The target is a nicotinamidase from Actinomycetes, or possibly one domain of it: MTRALIVVDVQNDFCEGGALAVAGGAAVAGAITGYLREHADRYATVVATRDWHRGLPDTNDGHFASGADPDYVSTWPEHCVAGTPGAELHPDLRLPDGTLAVVKGEGRQDYSGFSGRVVDAAQPDLAASLRAAGVTEVDVVGLATDHCVAATAWDARAAGFGVRVLTDLTAAVAAPTAVAALTRLAQAGVELATR

Our starting design is a minibinder of 88 residues: GRKKGSEVGWTLKKEGDRIVLKIRMDEEDAEVLEEFGFEYEREEEEDSVTLTIYIPKEKVDEADDFIEKLAEILEKKPEFVKEMLEEL

A model of the two together, with the target as the first chain:
Amino acid sequence: MTRALIVVDVQNDFCEGGALAVAGGAAVAGAITGYLREHADRYATVVATRDWHRGLPDTNDGHFASGADPDYVSTWPEHCVAGTPGAELHPDLRLPDGTLAVVKGEGRQDYSGFSGRVVDAAQPDLAASLRAAGVTEVDVVGLATDHCVAATAWDARAAGFGVRVLTDLTAAVAAPTAVAALTRLAQAGVELATR
Amino acid sequence: GRKKGSEVGWTLKKEGDRIVLKIRMDEEDAEVLEEFGFEYEREEEEDSVTLTIYIPKEKVDEADDFIEKLAEILEKKPEFVKEMLEEL
């Protein structure tokens, strides 16, 4: 059994002080670092995903609000613009050498890491890259429980991987949406777990 | 202690009028959940026990003591657990 860890969107703009701050985001970055110091040997592969958008005016398929206030459902303030500090991984997140980088949302509304591309790789499709490495199981952590984490876990399951979400290594935008997202995942056969 | 740091994993599904909770935990926690009187199946592994617990949907509103203990094991708030069971 070969397992990967997918670290979803632990970026400055999704942490305290960022454009779309998630409460507890910085703590999640540190918790994942500590987890990997103790348990990196569980994983043949570590993947880190990042939103990597174009700046305003919106050419990310409607992802950024234009002219009106964002609704925080389908339209968002500008965030994680490629090449800016907001798009960089949070400094408390320390990942092993050889971690695969995935970027998503390049002119698009991608929430799932599986909609992105593996950076500097012959195989840019994440699912195909993981399969080529013999991966059959994935653990999903990062930000936010109810959005990109859930979307990534869902797509991993749909692609045929065994999937766990390590819920204490995620942070949610809101409690009701986290319950709904995690319940839907569990019904689809995604295991919910604590580290 | 060490047992509180053990890996815990769970899935949920609806099967007719009942909830099927499959949960992996340590032996001591499994013994606690077994005492609540719901039908269950038990699988033992070297380091863990997996219970498949069958919870009648109509009994969720009267299962507060079970939900409290389950929430302790899952390291979640009881409200979170109850809402997950009700979402099914």

Let's begin with the site. The target offers a strand, Glu191 to Ala193, with Thr194 just beyond it and Arg42 and Arg164 nearby. The binder lays its first strand alongside, pairing the backbone of its Trp10 with that of target Leu192. The target also offers a helical face, including Val179, Leu182, Thr183 and Gln187, which the binder covers with its third helix and tail.

Every structure and outcome you will meet here is computed, and none has been checked by experiment. We compare each mutant with the current lead, which at first is the starting design.

## Mutant 1: positions 9, 10 and 84

We begin with p.Gly9Val + p.Trp10Phe + p.Met84Phe. Binder Gly9 only grazes the target strand, Trp10 lies against target Leu192 and Ala193, and Met84 rests on target Leu182 and Thr183. The combination appears to impair predicted binding severely. No reliable binding arrangement emerges, so we cannot inspect new contacts or single out a substitution. We keep the starting design.

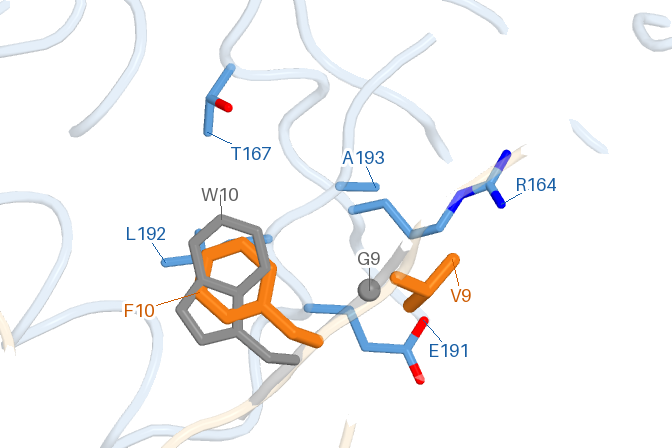
Binder p.Trp10Phe and p.Gly9Val near target Glu191, Leu192 and Ala193, with old side chains in gray, new ones in orange and target residues in blue. Each close-up shows one of several predicted models, with close polar atoms joined by dashes; the text follows the consensus of the predictions, so the two can differ.

## Mutant 2: position 84

Now p.Met84Leu, at the helix residue that meets target Leu182 and Thr183. Taken alone, this variant may well bind far less tightly than the current lead, by prediction, and we set it aside. Again the binder cannot be placed with confidence. Both side chains are hydrophobic, so perhaps shape matters: methionine is long and flexible, while leucine is shorter and branched.

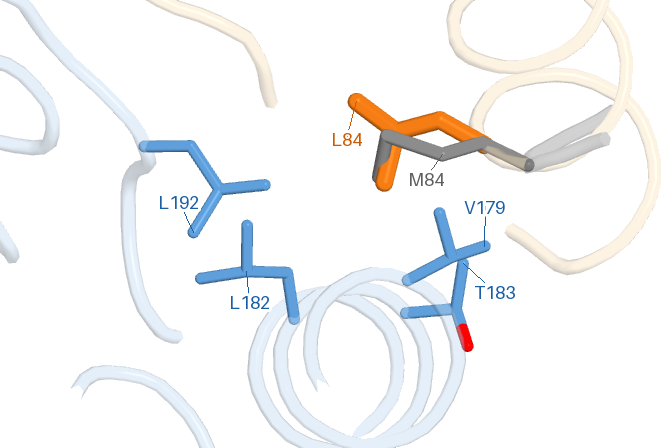
Binder p.Met84Leu beside target Val179, Leu182, Thr183 and Leu192.

## Mutant 3: position 76

Next is p.Lys76Phe, in the loop before the binder's third helix, where the lysine hydrogen-bonds to target Thr167. For this variant, predicted affinity rises, and it becomes the current lead. Phe76 nestles against target Thr167 and Leu182, while binder Phe80 gains contact with target Ala178. The ring probably extends the hydrophobic patch around Leu182, which seems worth more than an exposed hydrogen bond.

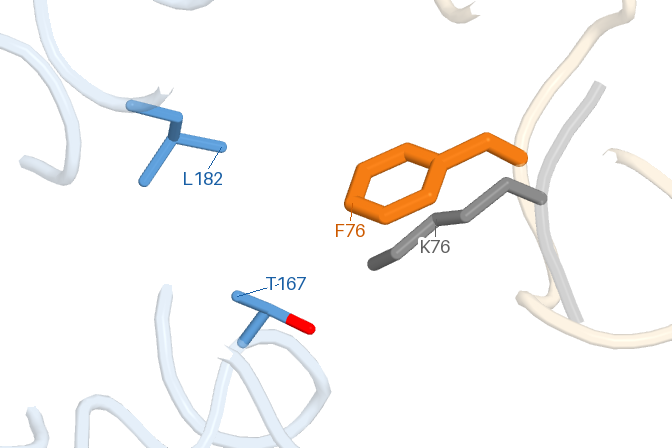
Binder p.Lys76Phe with target Thr167 and Leu182.

## Mutant 4: position 79

Consider p.Glu79Asp, at a residue of the third helix that has no lasting contact with the target. With this substitution included, the binder is predicted to outbind the current lead, so we carry it forward alongside Phe76. Asp79 keeps the negative charge on a shorter side chain and also stays clear of the target. The contacts do not explain the gain.

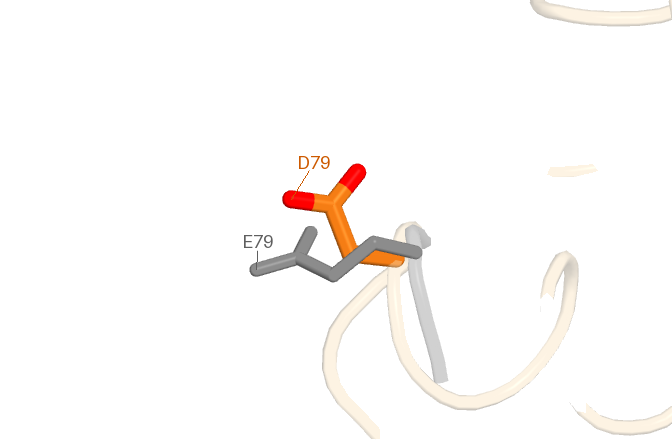
Binder p.Glu79Asp, with no target residue close enough to be drawn.

## Mutant 5: positions 7, 75 and 80

Here we have p.Glu7Asp + p.Glu75Trp + p.Phe80Tyr. In the current lead, Glu7 just brushes target Thr194 and Arg195. Glu75 touches target Thr194 and sits near the like-charged Asp168, and Phe80 covers target Ala178, Val179 and Leu182. Note that this set is expected to weaken the complex, so the lead stands.

Asp7 makes no steady contact, Trp75 stays on Thr194, and Tyr80 trades Leu182 for Ala175. Elsewhere, binder Leu12 gains target Ala186 and binder Glu87 loses target Thr183. Leaving Leu182 could be costly, but this mutant cannot separate the substitutions.

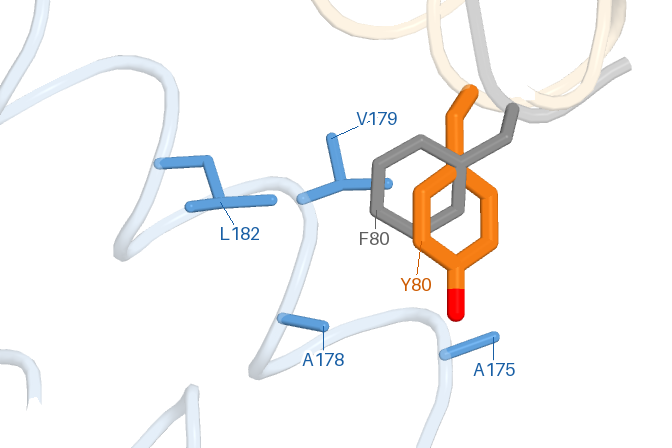
Binder p.Phe80Tyr among target Ala175, Ala178, Val179 and Leu182.

## Mutant 6: positions 7, 9 and 75

Take p.Glu7Lys + p.Gly9Ile + p.Glu75Val. Binder Glu7 and Gly9 only skim the target, while Glu75 lies on target Thr194, close to Asp168. Together these appear to improve predicted binding, and all three join the current lead.

Lys7 hydrogen-bonds to the backbone of target Thr194, despite sitting near the positive Arg42 and Arg164. Ile9 leans on target Glu191, and Val75 keeps Thr194 without putting an acid beside Asp168. Any of these might help. The gain comes even though binder Arg24 loses its salt bridge to target Glu191 and binder Leu12 its backbone hydrogen bond to target Gln187.

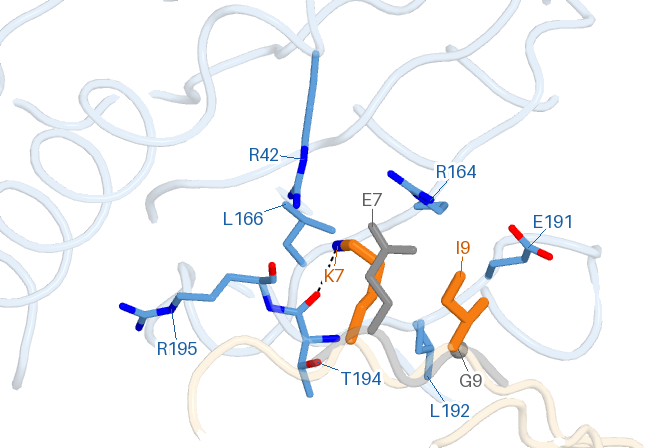
Binder p.Glu7Lys and p.Gly9Ile near target Arg42, Arg164, Glu191 and Thr194.

## Mutant 7: position 88

We turn to p.Leu88Met, at the binder's C terminus, where leucine rests against target Thr183 and Gln187. On its own, this variant may well bind about as tightly as the current lead, according to the prediction. Met88 touches the same residues, suggesting that either aliphatic side chain can cover this spot. We keep leucine.

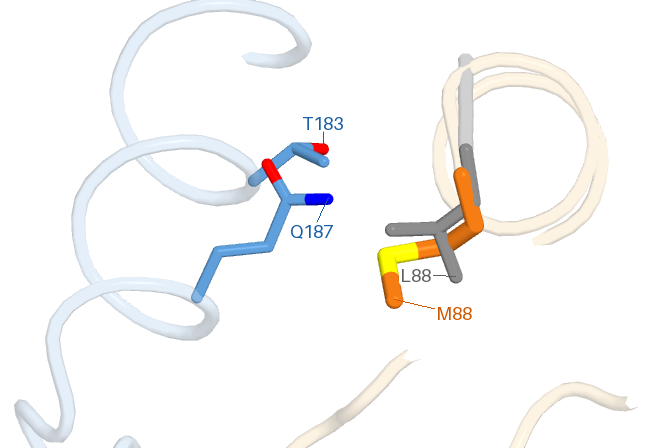
Binder p.Leu88Met against target Thr183 and Gln187.

## Mutant 8: position 9

Now p.Ile9Val, at the strand residue that leans on target Glu191. Predicted affinity stays roughly level, and we keep isoleucine. Val9 still reaches Glu191. Both residues are beta-branched and suit a strand, so isoleucine's extra carbon probably adds little.

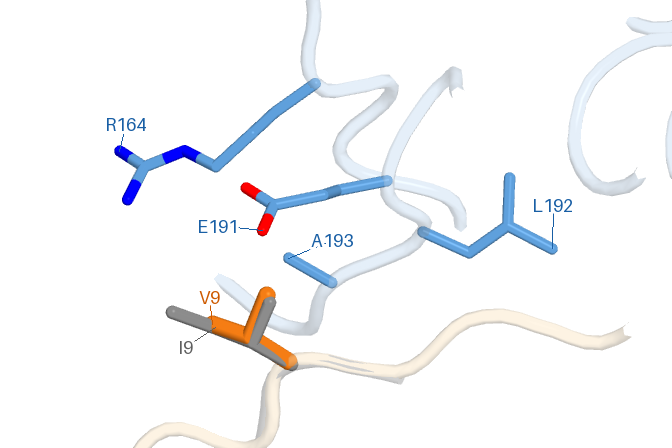
Binder p.Ile9Val near target Arg164, Glu191, Leu192 and Ala193.

## Mutant 9: position 84

Next, p.Met84Leu goes into the current lead, where the methionine spans target Val179, Leu182 and Thr183. With leucine included, the binder is predicted to underperform the lead by a wide margin.

Leu84 keeps Val179 and Thr183 but misses Leu182. Binder Trp10 gains a hydrogen bond to the target Leu192 backbone, and binder Glu87 gains target Val179, without making up the difference. As in mutant 2, methionine's reach seems important, so it stays.

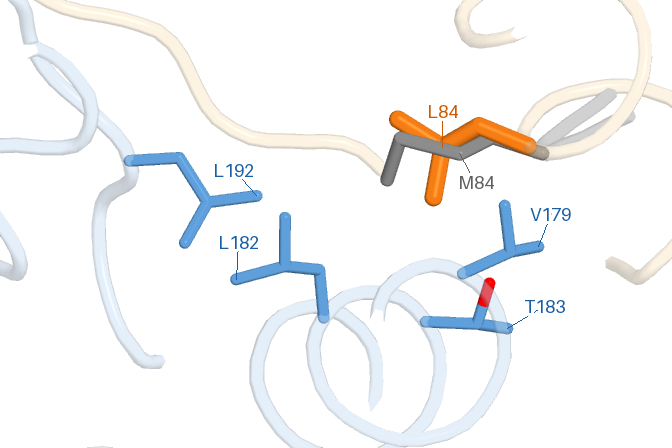
Binder p.Met84Leu with target Val179, Leu182, Thr183 and Leu192.

## Mutant 10: positions 2, 87 and 88

Consider p.Arg2Gln + p.Glu87Trp + p.Leu88Ser. Binder Arg2 touches target Thr194, Glu87 touches Thr183, and Leu88 covers Thr183 and Gln187. This set is expected to weaken the complex greatly, and we leave it behind.

Trp87 stays on Thr183, but Gln2 and Ser88 lose their hold on the target. Binder Met84 also loses Thr183, while Phe80 gains target Ala175. Thinner coverage of the target helix is a plausible cause, though no single substitution can take the blame.

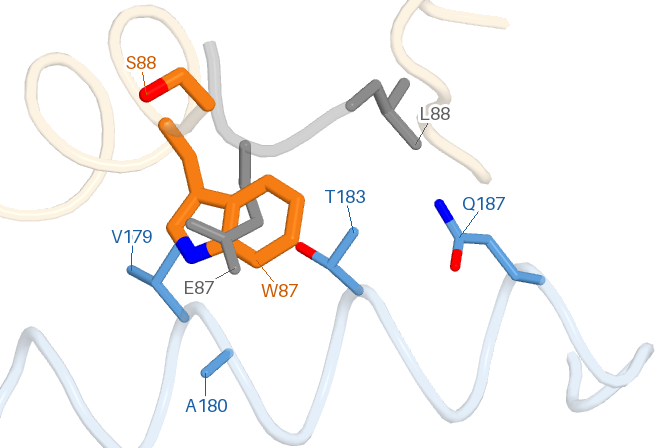
Binder p.Glu87Trp and p.Leu88Ser near target Val179, Thr183 and Gln187.

## Mutant 11: position 84

Here is p.Met84Glu, replacing the side chain that lies across target Val179, Leu182 and Thr183. It appears to impair predicted binding severely, so we keep methionine. No trustworthy arrangement of the complex emerges. Glutamate is fairly long and flexible, but it would probably have to bury a charge on a largely nonpolar surface.

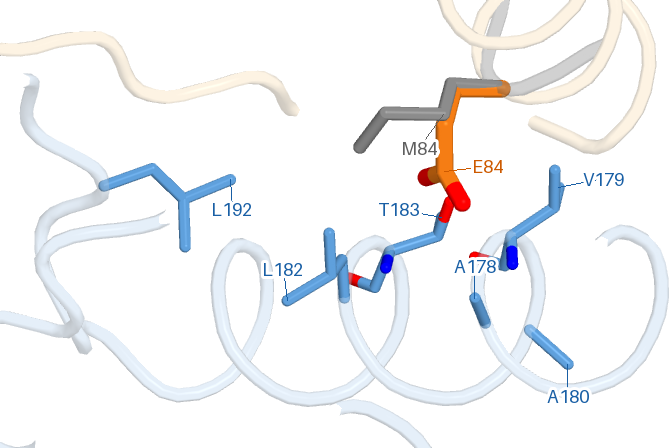
Binder p.Met84Glu, laid onto the earlier design's pose, near target Val179, Leu182 and Thr183.

## Mutant 12: positions 7, 10 and 75

Now p.Lys7Glu + p.Trp10Phe + p.Val75Gly. Binder Lys7 bonds to the target Thr194 backbone, Trp10 pairs with and lies against Leu192, and Val75 touches Thr194. This variant may well bind less tightly than the current lead, by prediction, and is not kept.

Glu7 forms salt bridges with target Arg42, Arg164 and Arg195, and Phe10 preserves the Leu192 contacts, but Gly75 no longer reaches the target. Binder Leu74 gains a backbone hydrogen bond to Thr194 as binder Val8 loses one, and Met84 slips off target Val179 and Thr183. Lost packing may outweigh the attractive charges, although we cannot tell which substitution is responsible.

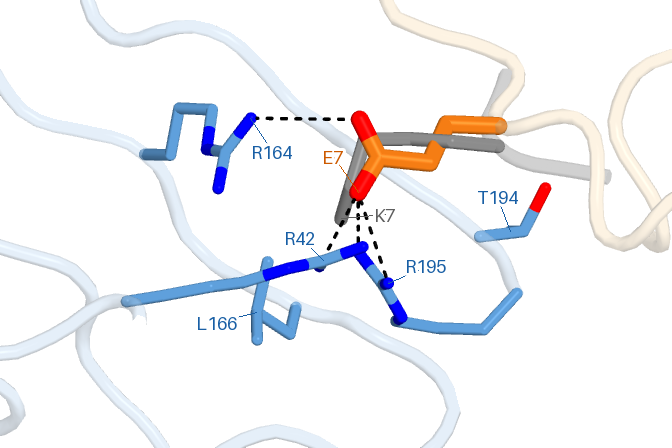
Binder p.Lys7Glu among target Arg42, Arg164, Thr194 and Arg195.

## Mutant 13: position 80

We take p.Phe80Tyr by itself, at the ring covering target Ala178, Val179 and Leu182. Predicted affinity falls, so phenylalanine stays. As in mutant 5, Tyr80 picks up Ala175 and gives up Leu182, and here binder Met84 also loses Val179. The added hydroxyl probably fits poorly in this nonpolar patch and displaces the ring.

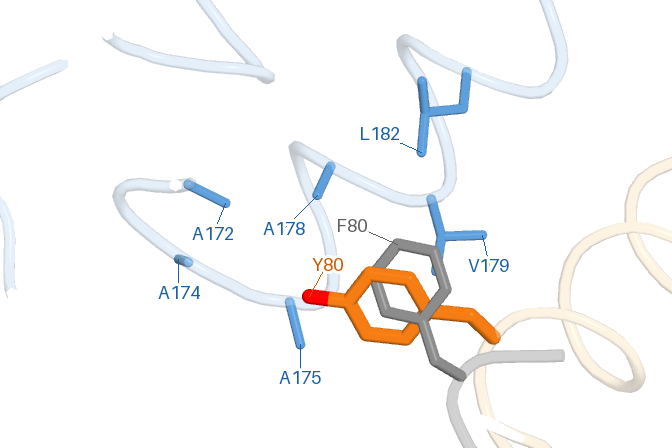
Binder p.Phe80Tyr beside target Ala175, Ala178, Val179 and Leu182.

## Mutant 14: positions 15, 84 and 88

Next comes p.Glu15Lys + p.Met84Tyr + p.Leu88Arg. Binder Glu15 has no steady target contact, Met84 spans target Val179, Leu182 and Thr183, and Leu88 meets Thr183 and Gln187. With these substitutions included, the binder is predicted to fall far short of the current lead, which we retain.

The binder shifts on the target. Tyr84 now lies on target Ala175, Pro176 and Val179, while neither Lys15 nor Arg88 holds a contact. Tyrosine may be too bulky for methionine's place, but its effect is not isolated here.

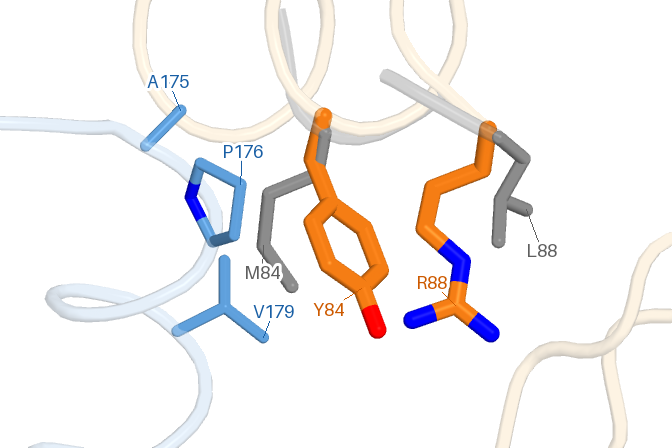
Binder p.Met84Tyr and p.Leu88Arg, with the old binder laid onto the new pose, shown with target Ala175, Pro176 and Val179.

## Mutant 15: position 88

Consider p.Leu88Phe, at the tail residue resting on target Thr183 and Gln187. Note that it is expected to weaken the complex, so leucine stays. Phe88 touches the same residues, but binder Met84 loses target Val179. Since methionine is tolerated at 88, the rigid ring may be nudging the neighboring helix out of position.

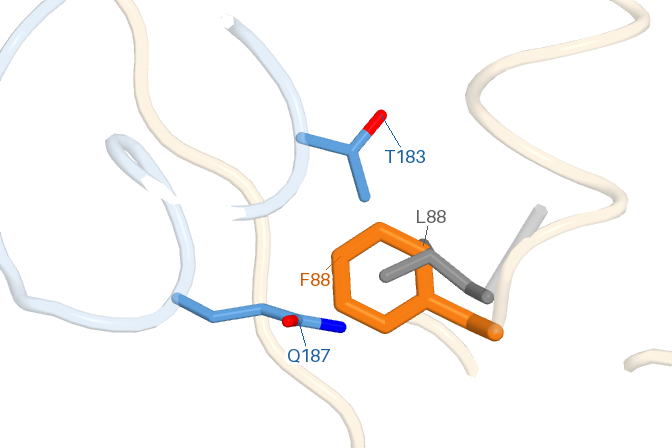
Binder p.Leu88Phe against target Thr183 and Gln187.

## What this target wants

The best design overall is mutant 6, which carries p.Glu7Lys + p.Gly9Ile + p.Glu75Val + p.Lys76Phe + p.Glu79Asp. It is predicted to bind far better than the starting design, with a confidently modelled interface.

Here is its sequence: GRKKGSKVIWTLKKEGDRIVLKIRMDEEDAEVLEEFGFEYEREEEEDSVTLTIYIPKEKVDEADDFIEKLAEILVFKPDFVKEMLEEL

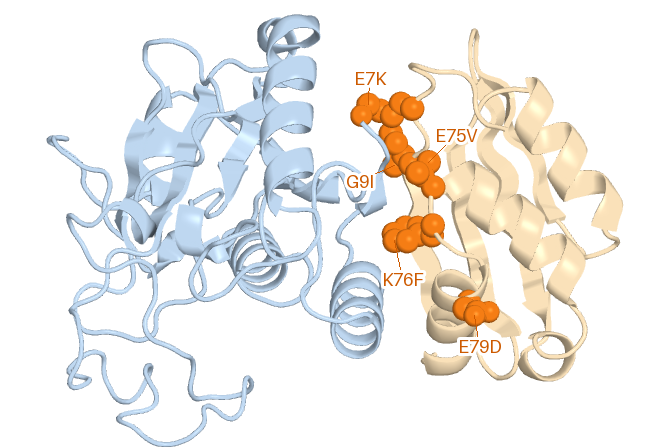
The whole final complex, with the target in pale blue, the binder in pale orange and side chains that differ from the start as orange spheres.

The predictions favor a hydrophobic cluster around target Leu182, made from binder Phe76, Phe80 and Met84. Position 84 is the most demanding, since every mutant that replaces its slender, flexible methionine fares far worse. At 88, leucine or methionine suits target Thr183 and Gln187. Aspartate is preferred to glutamate at 79, for reasons the contacts do not reveal.

Along the target strand, the favored design pairs the backbones of binder Val8 and Trp10 with target Thr194 and Leu192, and either isoleucine or valine serves at 9. Lys7 and Val75 also meet Thr194, though their benefit is seen only as part of a group.

The predictions argue against branching or negative charge at 84, probably against rings there too, and against tyrosine at 80 or phenylalanine at 88. They also warn against counting on salt bridges to the target's arginines if the packing on its helix suffers.